# Designing a minibinder for a Sulfurospirillum DUF2249 protein

Target, a DUF2249 domain-containing protein from an unclassified Sulfurospirillum: MSELKQEIKVEGATVAFYTYKENDFEVIEFDSSSCVPPEPMINAMLGLELLKHSQMKLVMINHRSPVGLYPKIAEHFQTKESVLADGRVKVEVFYKEGVSDKADLSDKSCNG

Starting binder, 78 residues: SMEELERLYERLSKRLSPKEKEEFKEIYEELMERLEKMMERIERVFSGGRREKYKKLVLDDFLEYLEEVFEEVRRRNQ

Co-folded model of the target and the binder:
Amino acid sequence: MSELKQEIKVEGATVAFYTYKENDFEVIEFDSSSCVPPEPMINAMLGLELLKHSQMKLVMINHRSPVGLYPKIAEHFQTKESVLADGRVKVEVFYKEGVSDKADLSDKSCNG
Amino acid sequence: SMEELERLYERLSKRLSPKEKEEFKEIYEELMERLEKMMERIERVFSGGRREKYKKLVLDDFLEYLEEVFEEVRRRNQ
């Protein structure tokens, strides 16, 4: 029933990040439900930089819907939002159909 | 920009009662301290275009959050 989660280091992040497999997806997960702005947004964007192909997704746990995130990522990503039993919000972010196939080197070469 | 945030604060503050203004101001001052610390962190941790990207991201997030704080202050005083 439980999933084995492995912590990974993400430079610039303010919370721990975890990776694990779920069905066909390699998941990158972080929990920002105890953070204050702007930490959830920063951590989400850092997590998206780790998504290298269409079988990866980001899972963000947050205390409320991150409505500011959605328009910033809509060009390349689609999202699913759900409410957990404890009232926290779970957001799954993954590439839109057909987008991730072009993107490995451009994600790695982001200007920065 | 920081100026945009200050202008938004001033506009929202004008719509509040004196009691609400005091509460909003205290929260705003705390938010400004946090914003300044985060901007300094971004300067240290990121470079080049990533630095500018994350600075803009942080500012945009604070603009949205300030509106949420405004609504919460009003709700609590009704």

The target's site combines a hydrophobic patch (Pro37, Pro38, Met41, Ile42, Met45, Leu46) with charged neighbours (Glu49, Arg64, Lys72) and a loop around Gly12. The binder meets it with helices 2 and 3 and the loop between them. All structures and outcomes here come from computer prediction, with nothing measured in the laboratory. Each mutant is compared with the parent, the best design so far.

## Around the target's Glu49

Problem: What does R50N do in the binder's helix 3?

Solution: Predicted affinity decreases. The binder's Arg50 forms a salt bridge with the target's Glu49, which a shorter, neutral asparagine cannot reproduce. The mutant has no reliable binding pose.

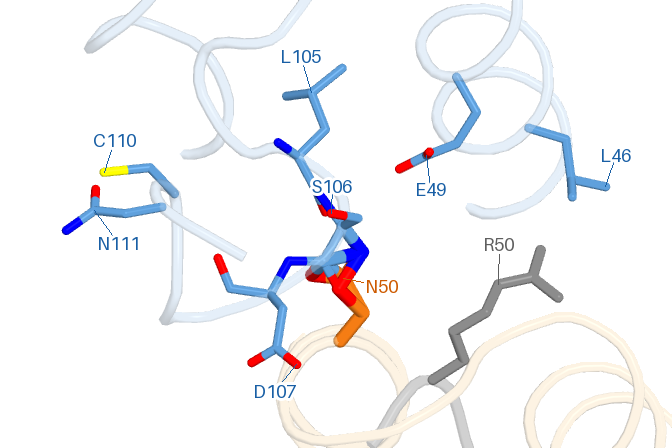
R50N near the target's Leu46 and Glu49, with the old side chain gray, the new one orange and target residues blue. Only one of the repeated predictions is pictured each time, with dashes for its possible hydrogen bonds; a bond that most other predictions lack is treated as absent in the text.

Problem: How does K53I fare, one turn along?

Solution: It ranks far worse. The binder's Lys53 only grazes the target's Met45 and Glu49, yet isoleucine leaves the pose uncertain. So little contact hardly explains this, though positive charge near Glu49 may matter.

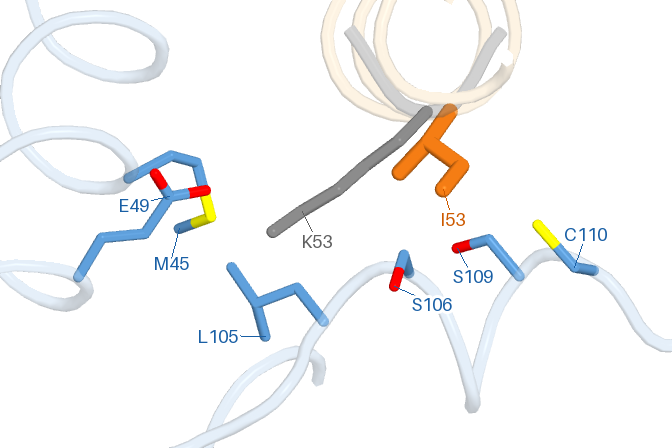
K53I with the target's Met45 and Glu49.

Problem: What happens with R50S?

Solution: This is a predicted loss, with no dependable pose. Serine, like asparagine, lacks the reach and charge to pair with the target's Glu49, the likely reason both fall short.

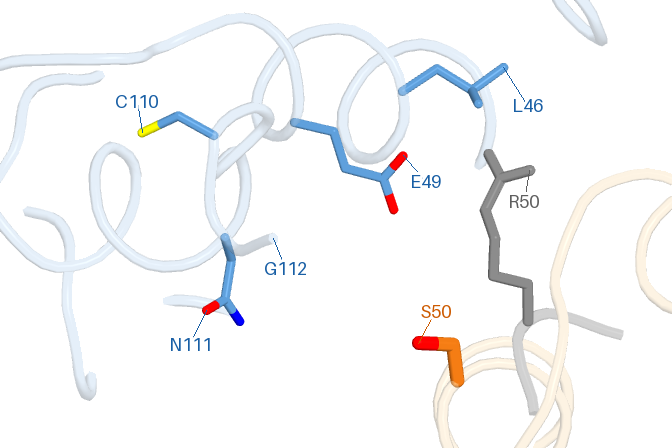
R50S with the target's Leu46 and Glu49.

Problem: What about R34K in helix 2 with Y54E in helix 3?

Solution: Predicted affinity decreases sharply, and the placement becomes uncertain. The binder's Arg34 rests on the target's Val36, while its Tyr54 covers Ile42, Met45 and Leu46 and hydrogen bonds to Glu49 and the Leu46 backbone. Glutamate would bring negative charge to a greasy patch beside another acid, a plausible cause, although neither substitution is tested alone.

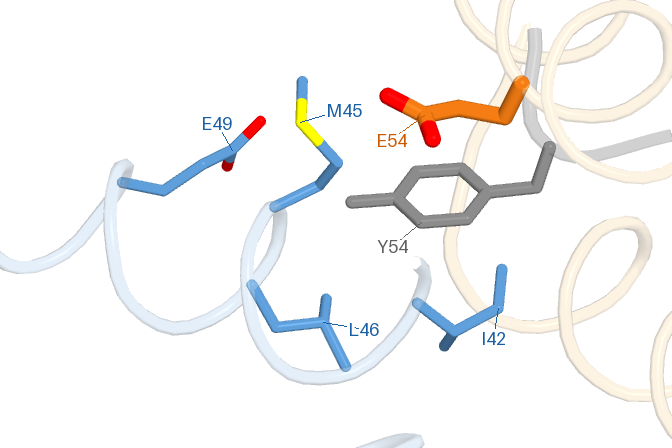
Y54E with the target's Ile42, Met45, Leu46 and Glu49.

## Around the target's Arg64 and Lys72

Problem: How do D60E and E68Y affect helix 3?

Solution: The mutant ranks better and becomes the parent. The binder's Asp60 hardly reaches the target's Lys72, whereas glutamate, one carbon longer, forms a salt bridge. At binder position 68, tyrosine replaces a salt bridge to the target's Arg64 with packing and a hydrogen bond. Either change could supply the gain.

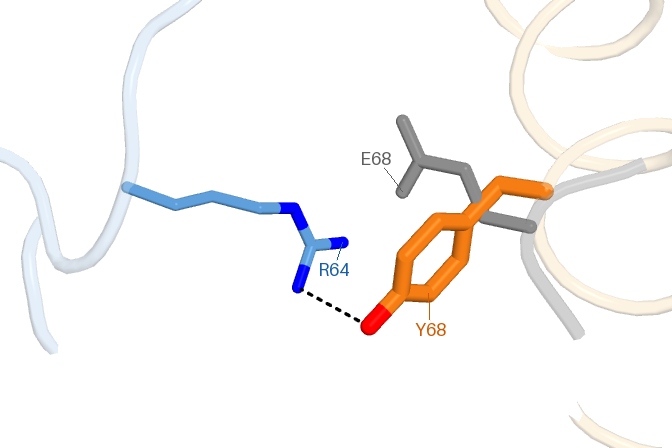
E68Y with the target's Arg64.

Problem: What follows from E64L with Y65E?

Solution: Predicted affinity increases, and both are carried forward. Binder position 64 gives up a salt bridge to the target's Lys72, and its leucine lies against Gly68. The binder's Glu65 keeps tyrosine's contact with the target's Pro37 and adds a salt bridge to Arg64. Each of these two basic target residues now has a glutamate partner, which may explain the joint benefit.

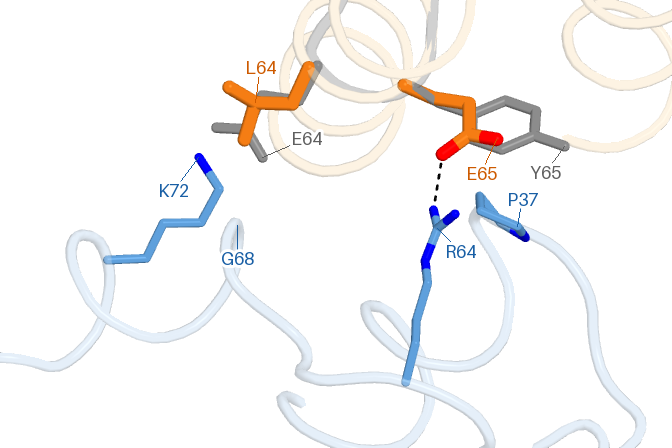
Y65E and E64L with the target's Pro37, Arg64, Gly68 and Lys72.

## The hydrophobic patch

Problem: What do F46S in the loop and V58W in helix 3 do together?

Solution: They give a large predicted loss. In the parent, Phe46 contacts the target's Gly12 and Leu46, and Val58 sits against Pro38 and Ile42. The mutant has no trustworthy pose. Serine may remove useful packing, tryptophan may crowd the interface, or both.

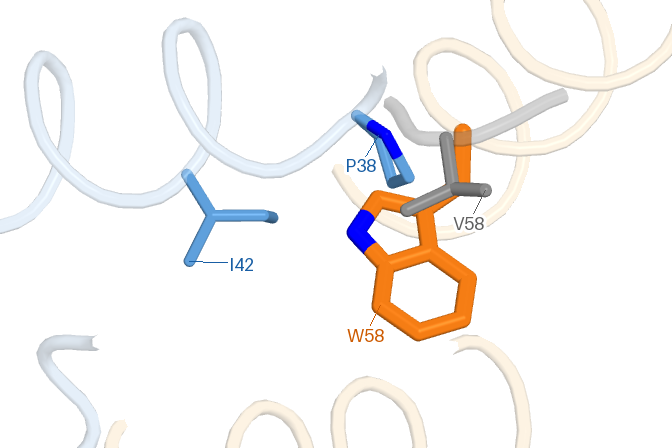
V58W with the target's Pro38 and Ile42.

Problem: How does R50N combine with L57S?

Solution: The pair ranks far worse, without a convincing pose. Besides giving up the salt bridge to the target's Glu49, it removes the binder's Leu57, which lies against Met45 and Lys72. The drop exceeds that of R50N alone, hinting that leucine matters, though the parents differ.

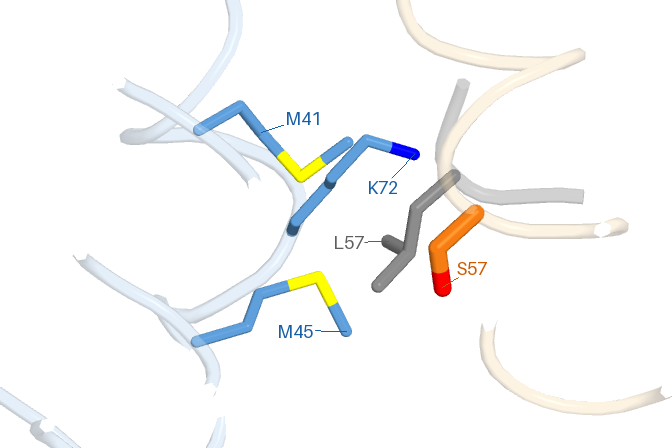
L57S with the target's Met41, Met45 and Lys72.

Problem: What is the effect of F62L in helix 3?

Solution: Predicted affinity increases greatly, making this mutant the parent. The binder's Phe62 touches the target's Pro38, while leucine fits against both Pro37 and Pro38. Elsewhere, the binder's Tyr54 gains a hydrogen bond to the target's Met45 backbone, and its Leu57 picks up Met41. The smaller side chain probably lets the helix seat better.

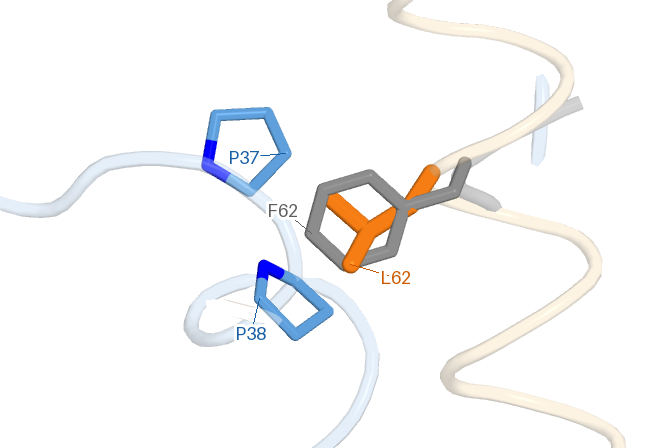
F62L with the target's Pro37 and Pro38.

Problem: Where does R41H in helix 2 with D61W in helix 3 lead?

Solution: The combination is predicted to be very harmful. The binder's Arg41 hydrogen bonds to the backbone of the target's Gly12 and Ala13; histidine keeps only the Gly12 bond and touches Thr14. The binder's Asp61 lies against the target's Pro38 and Met41, whereas tryptophan spreads across Pro40, Met41, Gly68 and Leu69. The pose shifts, and despite new contacts elsewhere, the binder's Tyr54 loses its bond to the target's Leu46 backbone. Tryptophan's bulk may be responsible.

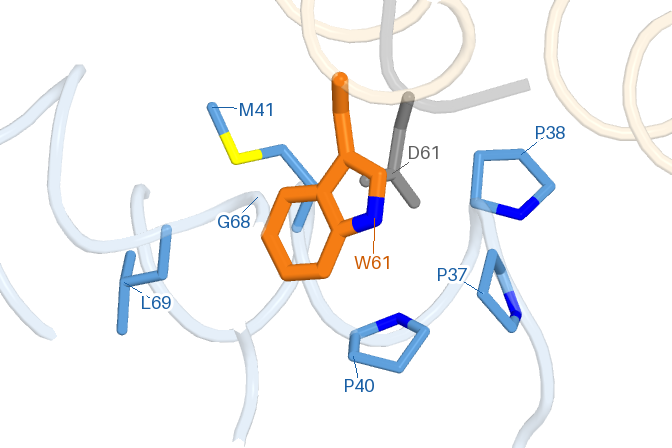
D61W with the target's Pro38, Pro40, Met41, Gly68 and Leu69.

Problem: How does L62Y compare with the parent?

Solution: It ranks far worse. Tyrosine retains leucine's contacts with the target's Pro37 and Pro38 and even hydrogen bonds to the Pro37 backbone, while the binder's Leu57 loses the target's Met41. With phenylalanine also trailing leucine, an aromatic ring seems to fit poorly here.

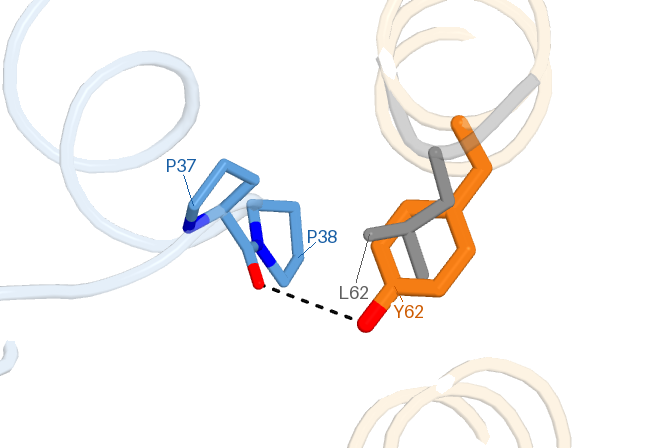
L62Y with the target's Pro37 and Pro38.

## The binder's loop and flanking helices

Problem: What does R41H do alongside F46M?

Solution: The pair is predicted to be harmless, though the parent stays. The binder's His41 holds the target's Gly12 backbone without Ala13, and its Met46 only brushes the target's Leu46, where phenylalanine packs. This tolerance points toward D61W as the cause of the earlier loss.

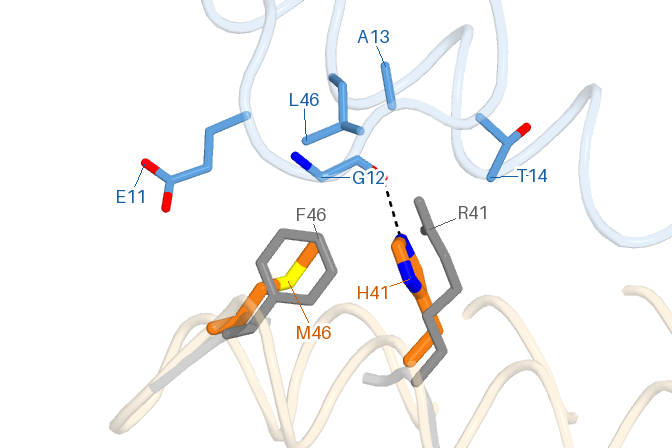
R41H and F46M with the target's Gly12, Ala13 and Leu46.

Problem: What about F46K in the loop?

Solution: Predicted affinity decreases. Phenylalanine leans on the target's Leu46, but lysine finds no lasting partner. The binder's Met38 and Leu57 also lose the target's Ile42 and Met41, respectively. A charged side chain may suit this hydrophobic edge poorly.

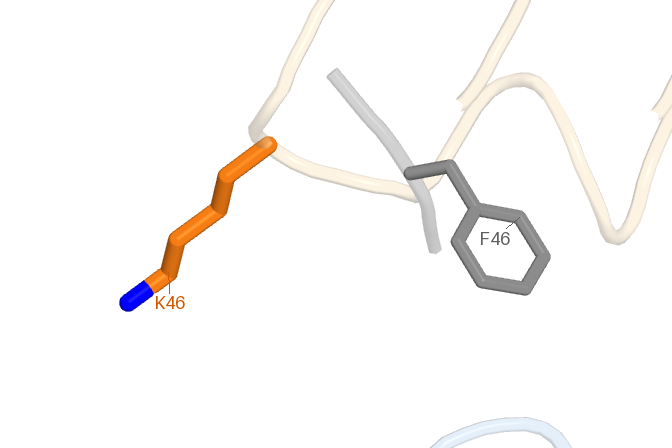
F46K, with the old binder laid onto the new pose and no target residue near enough to draw.

Problem: How does R34A fare with Y68F?

Solution: The mutant ranks worse. The binder's Arg34 packs against the target's Val36 and hydrogen bonds to the Pro37 backbone, while alanine merely skims Pro37 and Pro38. Phenylalanine at binder position 68 keeps tyrosine's packing on the target's Arg64. That makes R34A the likelier cause, without isolating it.

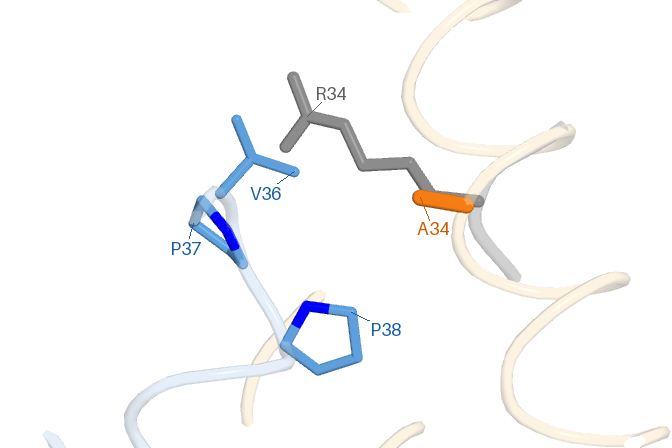
R34A with the target's Val36, Pro37 and Pro38.

Problem: What happens with F46L?

Solution: Predicted affinity is about unchanged, so the parent is kept. Leucine trades phenylalanine's contact with the target's Leu46 for a faint touch on Glu11 and Gly12, and the binder's Arg50 gains a salt bridge to Glu11. The binder's Met38 and Leu57 lose the same contacts as with F46K, so those losses alone cannot explain lysine's result.

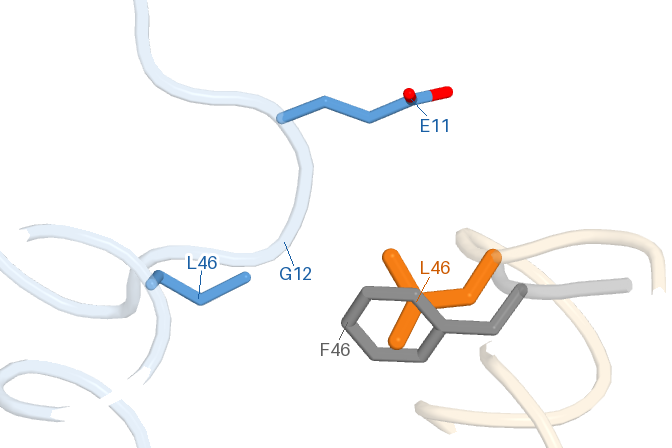
F46L with the target's Glu11, Gly12 and Leu46.

Problem: What do D61G and L64D do in helix 3?

Solution: Together they are a predicted loss. Glycine gives up aspartate's packing on the target's Pro38 and Met41. Binder position 64 has only faint contact with the target's Gly68 in both this mutant and the parent. The binder's Met38, Leu57 and Leu62 each lose a contact too. Both new residues favor helices less than the old, so a loosened helix may contribute.

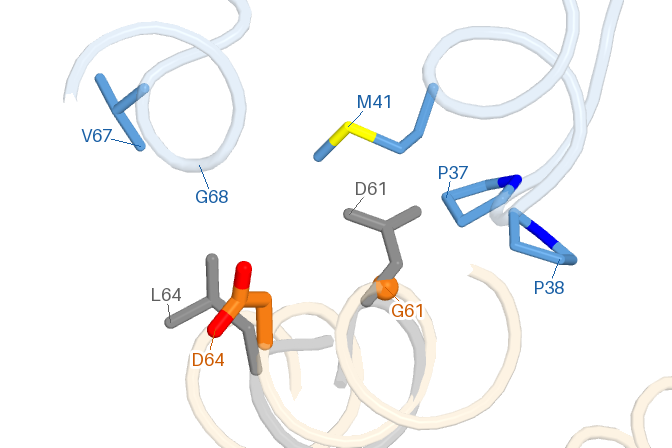
D61G and L64D with the target's Pro38, Met41, Val67 and Gly68.

Problem: What does R41Y change in helix 2?

Solution: It ranks about level and is not adopted. Tyrosine keeps arginine's packing and backbone hydrogen bond at the target's Gly12, loses the Ala13 bond and adds contact with Thr14. As with histidine, holding Gly12 may suffice.

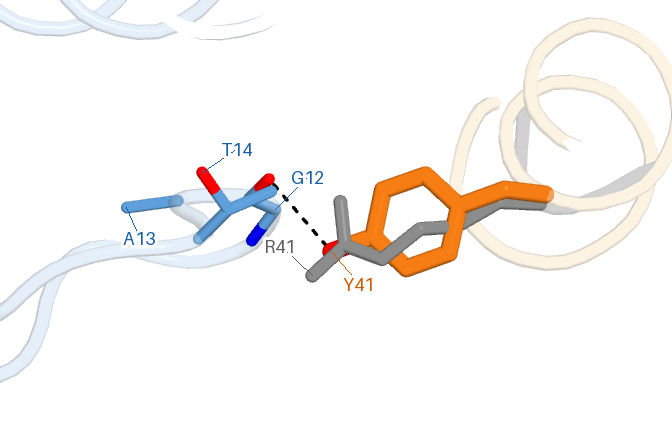
R41Y with the target's Gly12, Ala13 and Thr14.

## The whole interface

The best design carries D60E, F62L, E64L, Y65E and E68Y. It ranks far better than the start, and its interface is predicted with confidence.

Final binder: SMEELERLYERLSKRLSPKEKEEFKEIYEELMERLEKMMERIERVFSGGRREKYKKLVLEDLLLELEYVFEEVRRRNQ

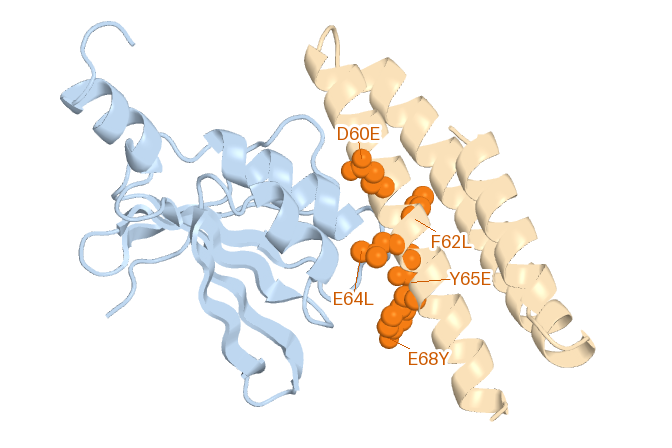
The final complex, with the target pale blue, the binder pale orange and side chains that differ from the start as orange spheres.

The predictions favor a closely fitting hydrophobic centre. The binder's Met38, Tyr54, Leu57 and Val58 cover the target's patch from Pro38 to Leu46, with Tyr54 adding hydrogen bonds. The clearest gain comes from leucine at binder position 62, against the target's Pro37 and Pro38.

Around that centre, they favor long, complementary charges: the binder's Arg50 and Lys53 for the target's Glu49, Glu60 for Lys72, and Glu65 for Arg64, with Tyr68 packed alongside. The binder's Arg34 also appears worth keeping. Binder position 41 accepts several hydrogen bonding side chains, and position 46 several hydrophobic ones.

They disfavor aromatic rings at binder position 62, short neutral residues at 50, isoleucine at 53 and lysine at 46. Less certainly, since the evidence comes from paired substitutions, they argue against glutamate at 54, serine at 57, tryptophan at 58 or 61, and glycine at 61.